Sixteen-free notes aside, a minibinder against a GYD domain-containing protein

The target was a GYD domain-containing protein from Acidimicrobiales, and the sequence used may represent a single domain of it.

Target sequence: MPKAVMFGKYSTEAWKGAVEQGATARETQVRALFESLGASLDGFYMLPGGDWDFMLMVDVPGADTLAAVKKAVSPTGAVVAQDTRVIMTAAEFDASGSGSYNAPNG

The binder was a helical miniprotein of 75 residues.

Starting design: MSRERKRRIAEDIARTLLRFFKGDGFDEEVAEGGELAEAVEELADRVFEVIEERGPEAAAEKMPILAEVVRRHRQ

Predicted starting complex, target first:
């Protein structure tokens, strides 16, 4: 199952919600969103510095799942910017070019 | 479980998740029929596909918030 990292930036309203509810509550909801789409949240991190507010790592069945998340969340206004990257392990990178990429090495 | 009930579960999951992220004004904005309403419908379609493929337990019962949604639809 492909792995991705997503950096995101909260709106002012979502940031207030993250503080009031707690970041743990936010992580629970993000996990529920990904799991409802057949994905798995590997980690969720608050970023105290830089331009991004959070970073997450997720295993997804495909790029269409990442698109579905973006389409679902963007109209809520909670995430005003994001940068999502497909990532691979070093071993997966070494194996690429033999013609197949099905899932990360476990 | 019937296809119709699975569809209603998927819709309720989608609303539950996006209500959390939107916060205040969710119900009003969805009633207006704009981008947020379309997002709820599209997310529900995707969740429905997961429920059809894997069953509602795989999509819902491991997460407390989603388990509550499934519980409400057992009747």
């Amino acid at each position: 199952m492909p792995k991705a990292v997503m950096f995101g930036k909260y709106s002012t309203e979502a940031w207030k919600g993250a503080v009031e509810q707690g970041a743990t509550a936010r992580e629970t909801q993000v996990r529920a969103l990904f799991e409802s789409l057949g994905a798995s949240l590997d980690g969720f991190y608050m970023l105290p510095g830089g331009d991004w507010d959070f970073m997450l790592m997720v295993d997804v069945p495909g790029a269409d799942t990442l698109a579905a998340v973006k389409k679902a969340v963007s109209p809520t206004g909670a995430v005003v910017a994001q940068d999502t990257r497909v990532i691979m392990t070093a071993a997966e990178f070494d194996a690429s070019g033999s013609g197949s990429y099905n899932a990360p090495n476990g | 479980m019937s296809r119709e009930r699975k569809r209603r579960i998927a819709e309720d999951i989608a609303r539950t998740l996006l209500r959390f992220f939107k916060g205040d004004g969710f119900d009003e904005e969805v009633a207006e029929g704009g981008e947020l309403a379309e997002a709820v419908e599209e997310l529900a379609d995707r969740v429905f596909e997961v429920i059809e493929e894997r069953g509602p337990e795989a999509a819902a019962e491991k997460m407390p918030i989603l388990a509550e949604v499934v519980r409400r639809h057992r009747q």

The site lay mainly on two helical stretches of the target. One carried Q29, V30, A32, L33, E35, S36 and L37, and the other carried A68, K71, A72, P75 and T76. The starting design met them mostly with its first and third helices. All structures and outcomes described here came from computation, and none was measured in an experiment. Each candidate made one edit to the working design, meaning the best design so far, and was compared with it.

1. The first candidate carried E42K, on the binder's third helix, where the glutamate had formed a salt bridge with target K71. The charge reversal was predicted to be tolerated, with little change either way, and the working design stayed as it was. K42 made no steady contact with the target, and binder E35 lost its packing against target P75. The salt bridge appeared dispensable in this setting, perhaps because water competes well for charged groups on a protein surface.

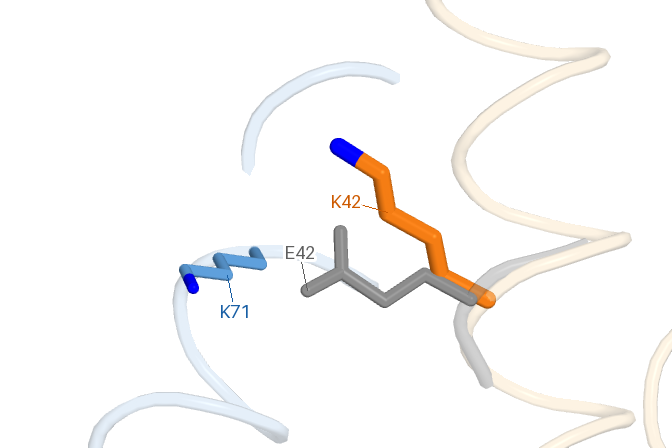
E42K is shown near target K71, with the old side chain in gray, the new one in orange and the target's residues in blue. Dashes in these pictures mark polar contacts in a single prediction; the description keeps to bonds found in a majority of the models.

2. V47T replaced a third-helix valine that had packed against target S36. The candidate was expected to be a weaker binder and was set aside. T47 made a hydrogen bond to the backbone of S36, while binder F20 lost its contacts with target Q21 and R26. Threonine has nearly the shape of valine but trades a methyl group for a hydroxyl. The new bond probably did not repay the loss of nonpolar packing and the cost of taking that hydroxyl out of water.

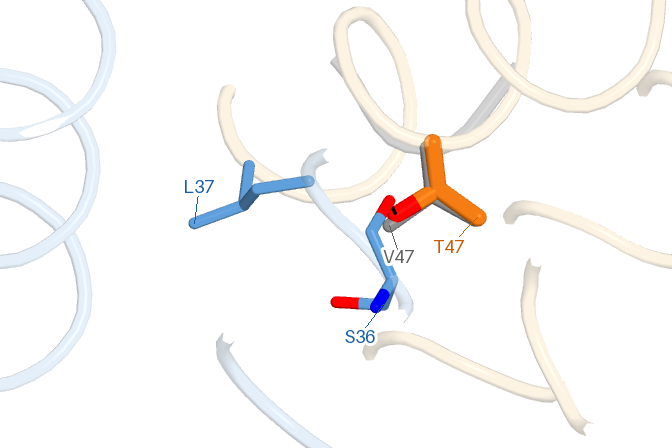
V47T is shown beside target S36 and L37.

3. R46D changed a third-helix arginine that had rested on target L37, D64 and A68 and formed a salt bridge with D64. This edit was predicted to boost binding, and it entered the working design. The shorter D46 touched only L37, and binder E35 no longer packed on target P75. The contacts did not explain the gain. One possibility was that holding a long, flexible arginine in place had cost more than its salt bridge returned.

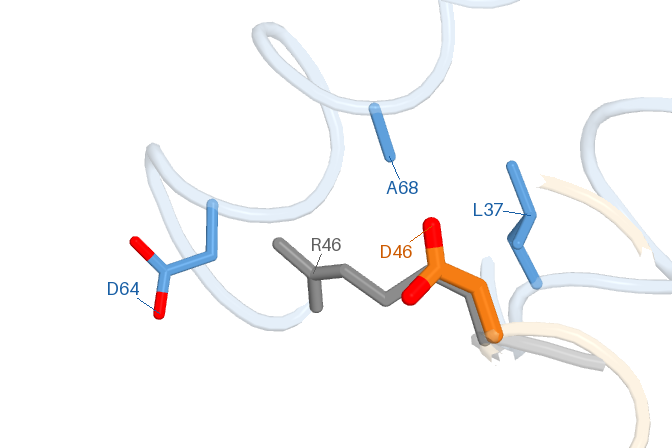
R46D is shown with target L37, D64 and A68.

4. L17F enlarged a leucine on the binder's first helix that had packed against target A32 and L33. The prediction was that it would diminish binding sharply, so L17 was retained. F17 touched target Q29, L33 and V73, but no longer A32. Its neighbors shifted too: binder F20 reached target A25, binder F21 gave up target L33 and T76 for A78, and binder L66 came away from A32. The rigid ring seemed too bulky for the space, making its own contacts at the expense of those around it.

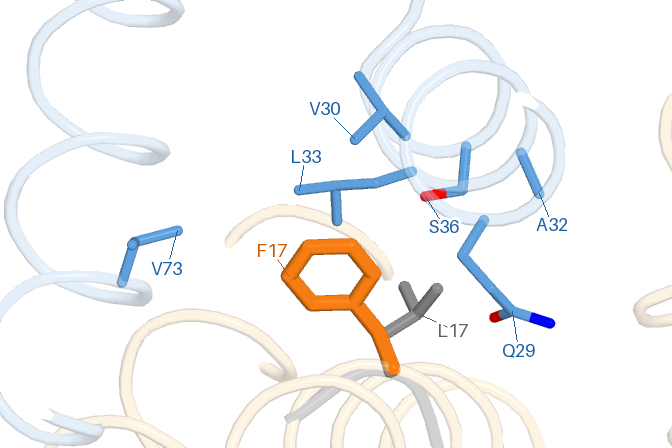
L17F is shown among target Q29, V30, A32, L33, S36 and V73.

5. E42K was tried again, now in the design carrying R46D, where E42 still formed its salt bridge with target K71. This time it was expected to hurt, and the glutamate stayed. As before, K42 had no steady partner on the target. Since the bridge was lost in both candidates, its loss alone could not explain the different outcomes. The value of a charge at position 42 apparently depended on its surroundings, which included position 46, one helical turn away.

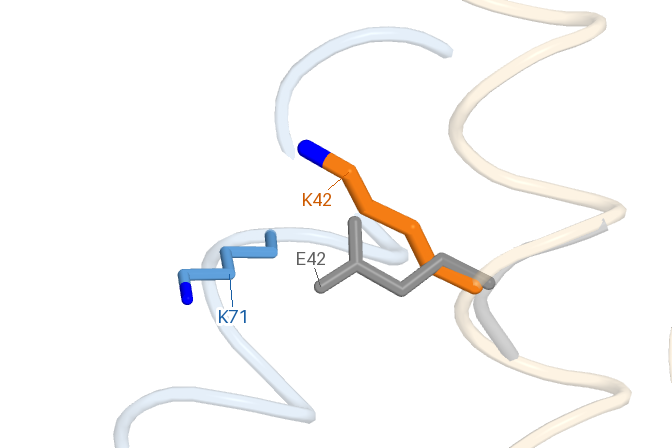
E42K is shown near target K71.

6. I13A shortened a first-helix isoleucine that had only grazed target S36. The resulting design was expected to be a weaker binder and was not kept. A13 had no lasting contact with the target, and binder L66 lost its packing on target A32. The isoleucine may have mattered mainly as support, filling space within the binder and holding other side chains in position.

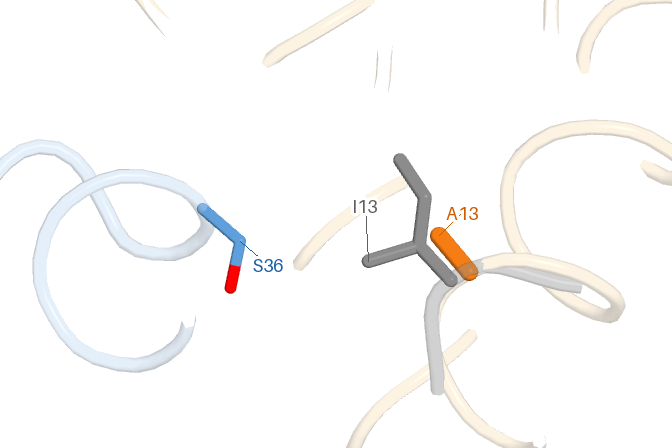
I13A is shown near target S36.

7. A39L put a leucine on the third helix in place of an alanine that had sat against target A72 and P75. The edit was predicted to be severely damaging, and A39 remained. The complex could not be modelled with confidence, so there were no new contacts to interpret. A plausible inference was that the helices approached too closely here to admit a larger side chain.

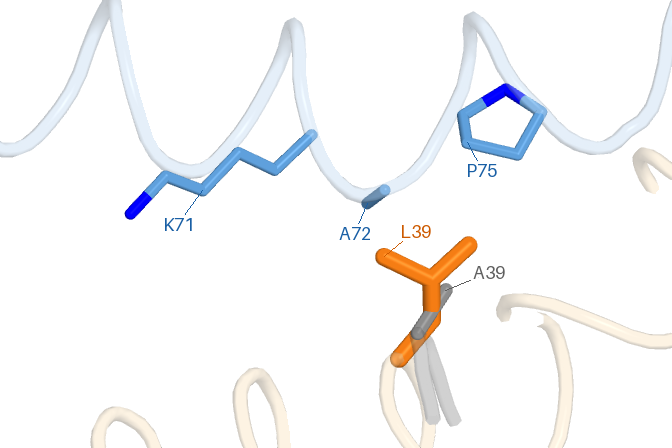
A39L is shown with target K71, A72 and P75.

8. V47Q returned to the binder valine that packed on target S36. Binding was predicted to diminish greatly, and the candidate was dropped. Q47 lay against S36 and hydrogen-bonded to it, including to its backbone, while binder L66 lost target A32. Both polar replacements at position 47 had thus gained hydrogen bonding and fared worse. The position seemed to suit a compact nonpolar side chain, with glutamine's extra length perhaps adding to the penalty.

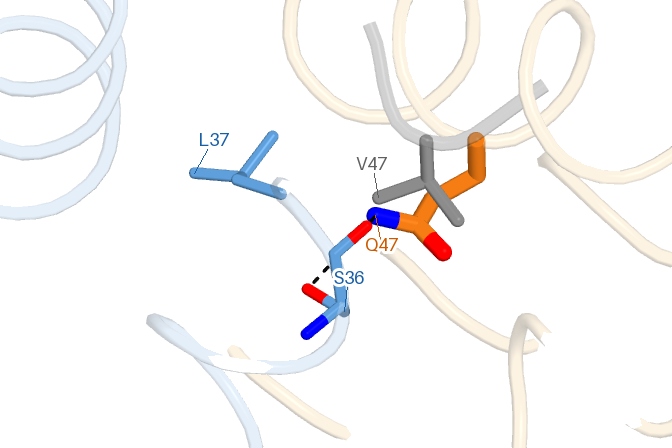
V47Q is shown beside target S36 and L37.

9. F21H altered a first-helix phenylalanine that had packed against target Q29, V30, L33 and T76, touching both helices of the site. This candidate was expected to be a much weaker binder, so the phenylalanine was retained. H21 kept only the contact with T76. Histidine is also aromatic, but it is smaller and far more polar, and it probably could not fill the hydrophobic space beside V30 and L33.

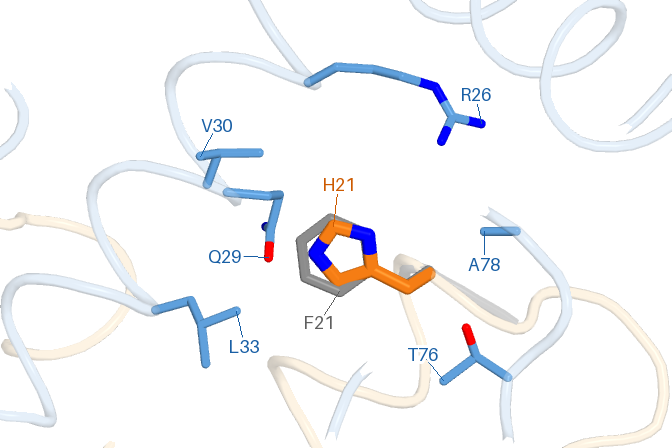
F21H is shown among target R26, Q29, V30, L33, T76 and A78.

10. M63N lay in the loop before the binder's fifth helix, where the methionine had packed on target E35 in the working design. The edit was predicted to be advantageous and was carried forward alongside R46D. N63 hydrogen-bonded to the backbone of target T28 and packed on A32, while binder I65 gained contacts with target T28 and Q29. A short polar side chain likely suited this partly polar surface and let the start of the fifth helix settle against the target.

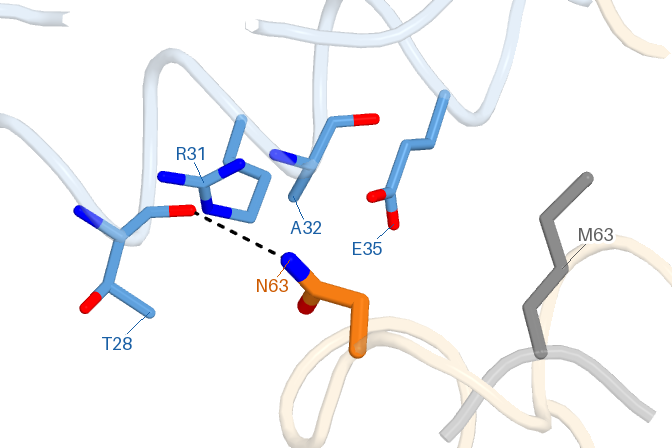
M63N is shown with target T28, R31, A32 and E35, with the old binder laid onto the new pose.

11. V50P replaced a third-helix valine that had rested against target L37 and G38. Proline here was expected to hurt, and the working design kept V50. P50 only brushed target S36, although binder N63 picked up a hydrogen bond to target E35. Proline lacks the backbone NH that a helix uses for hydrogen bonding, so local distortion may have added to the loss of packing on L37.

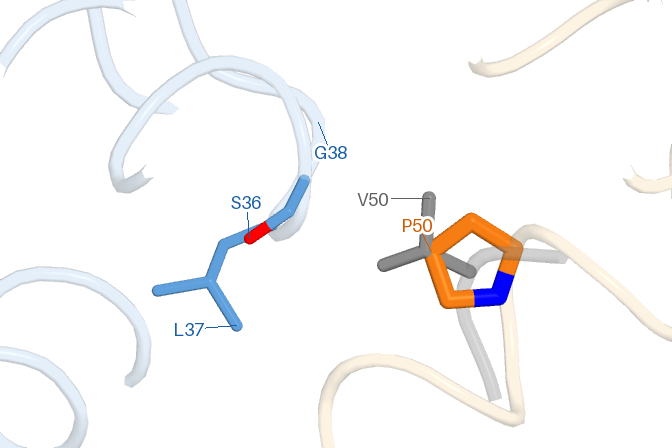
V50P is shown with target S36, L37 and G38.

12. K22R exchanged one positive side chain for another on the first helix, where the lysine had packed on target T76. Predicted binding was essentially unchanged, and the edit was not adopted. R22 leaned on T76 as the lysine had. Both residues offer a long aliphatic stem, which was probably all that this contact required.

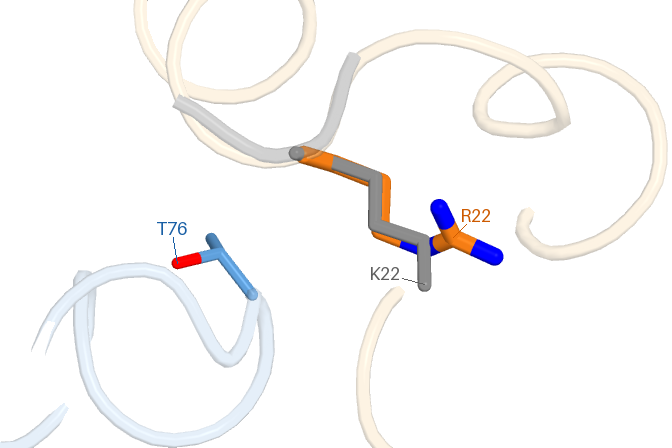
K22R is shown beside target T76.

13. A39L was revisited in the design carrying R46D and M63N, where the alanine touched target P75. It was again predicted to diminish binding steeply and was discarded. This time the model showed L39 packed on target A72 and P75, but binder L18 lost target T76, and binder L36 lost both P75 and T76. The leucine appeared to act as a wedge, lifting its neighbors off the target helix.

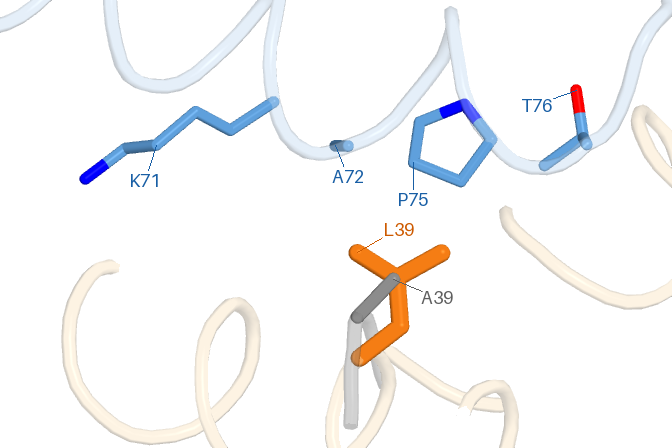
A39L is shown with target K71, A72, P75 and T76.

14. A39Q placed a glutamine at the same position, again replacing the alanine that touched target P75. It was predicted to be damaging, though less so than leucine, and alanine stayed. Q39 packed on target K71 and P75, and binder E35 regained contact with P75. The unbranched glutamine may have bent out of the way more easily, but both replacements suggested that little room was available here.

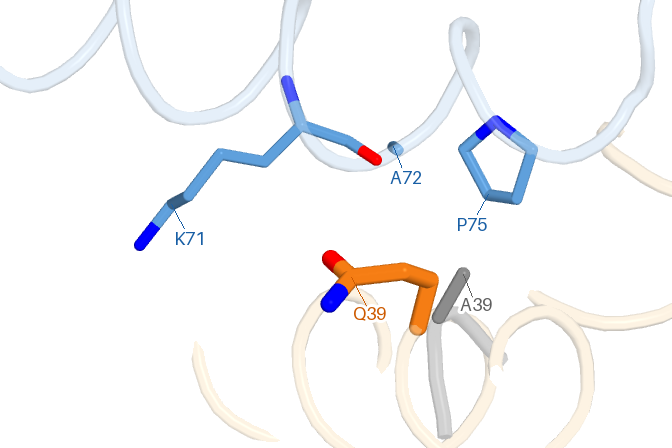
A39Q is shown with target K71, A72 and P75.

15. A60F introduced a phenylalanine on the fourth helix, where the alanine had made no steady contact with the target. The edit was expected to help, and it joined the working design. F60 packed against target S36, while binder N63 now packed on target E35 and hydrogen-bonded to it. The ring probably filled unused space at the edge of the interface. In contrast to positions 17 and 39, bulk could be added here without displacing existing contacts.

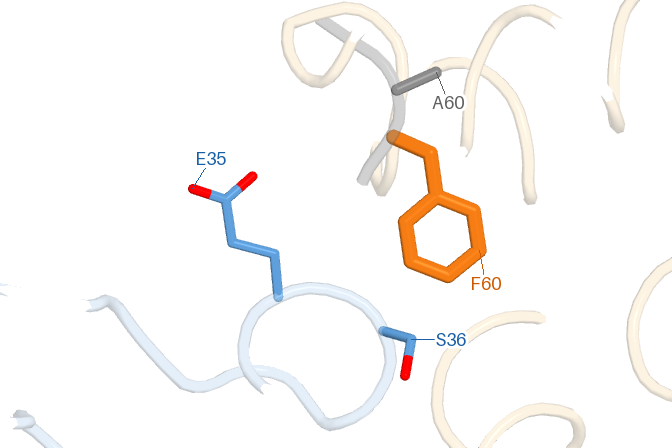
A60F is shown with target E35 and S36.

16. L66S changed a fifth-helix leucine that had packed on target A32, E35 and S36. The candidate was expected to be a far weaker binder, and L66 was kept. S66 hydrogen-bonded to target S36. Binder N63 traded its bond to target E35 for bonds to S36 and the backbone of A32, and binder R54 bonded to the backbone of target G38. These polar contacts apparently could not replace the leucine's broad nonpolar cover, echoing the results at position 47.

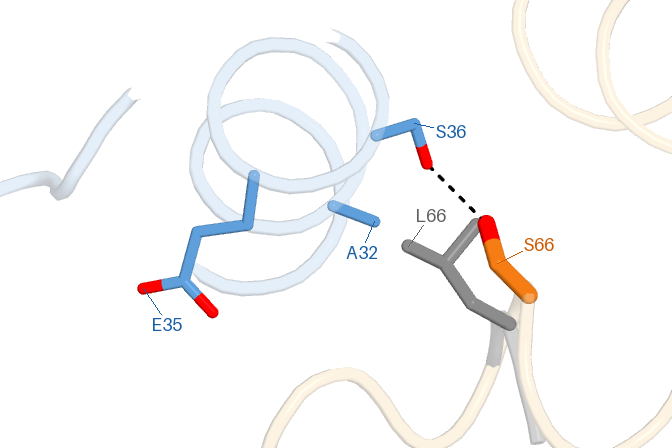
L66S is shown with target A32, E35 and S36.

The best design overall was candidate 15, which combined R46D, M63N and A60F. It was predicted to bind far better than the starting design, and its interface was modelled with confidence.

Final design: MSRERKRRIAEDIARTLLRFFKGDGFDEEVAEGGELAEAVEELADDVFEVIEERGPEAAFEKNPILAEVVRRHRQ

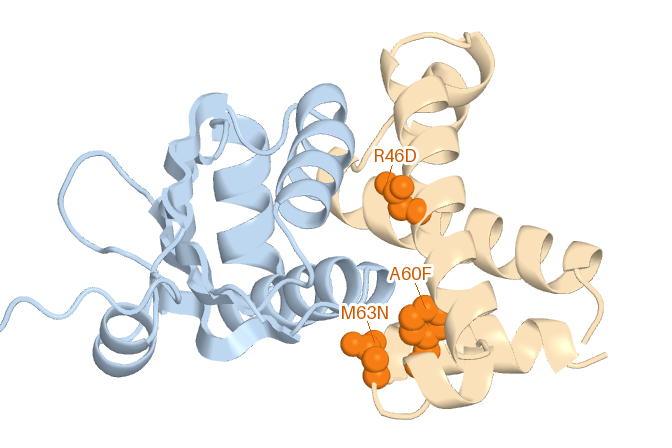
The whole final complex is shown with the target in pale blue, the binder in pale orange and the side chains that differ from the start as orange spheres.

For this target, the predictions favored a closely fitted hydrophobic center. Binder F21 spanned target Q29, V30, L33 and T76, and L17 fitted against A32 and L33, where phenylalanine appeared too large. L18, L36 and L43 completed the packing on target L33, L37, A72, P75 and T76, though they were never edited. Position 39 favored a small alanine facing A72 and P75. Around target A32, S36 and L37, the preference was for nonpolar side chains: V47, V50, L66 and the added F60, with I13 as a likely support.

Toward the edges, the predictions favored asparagine at position 63, near target A32 and E35, and accepted lysine or arginine at 22. Aspartate outperformed arginine at 46, and glutamate was the safer choice at 42, although neither position held a steady target contact in the final model. The changes to avoid were extra bulk at 17 or 39, trimming I13, proline at 50, and polar replacements at 21, 47 or 66, even when they brought new hydrogen bonds.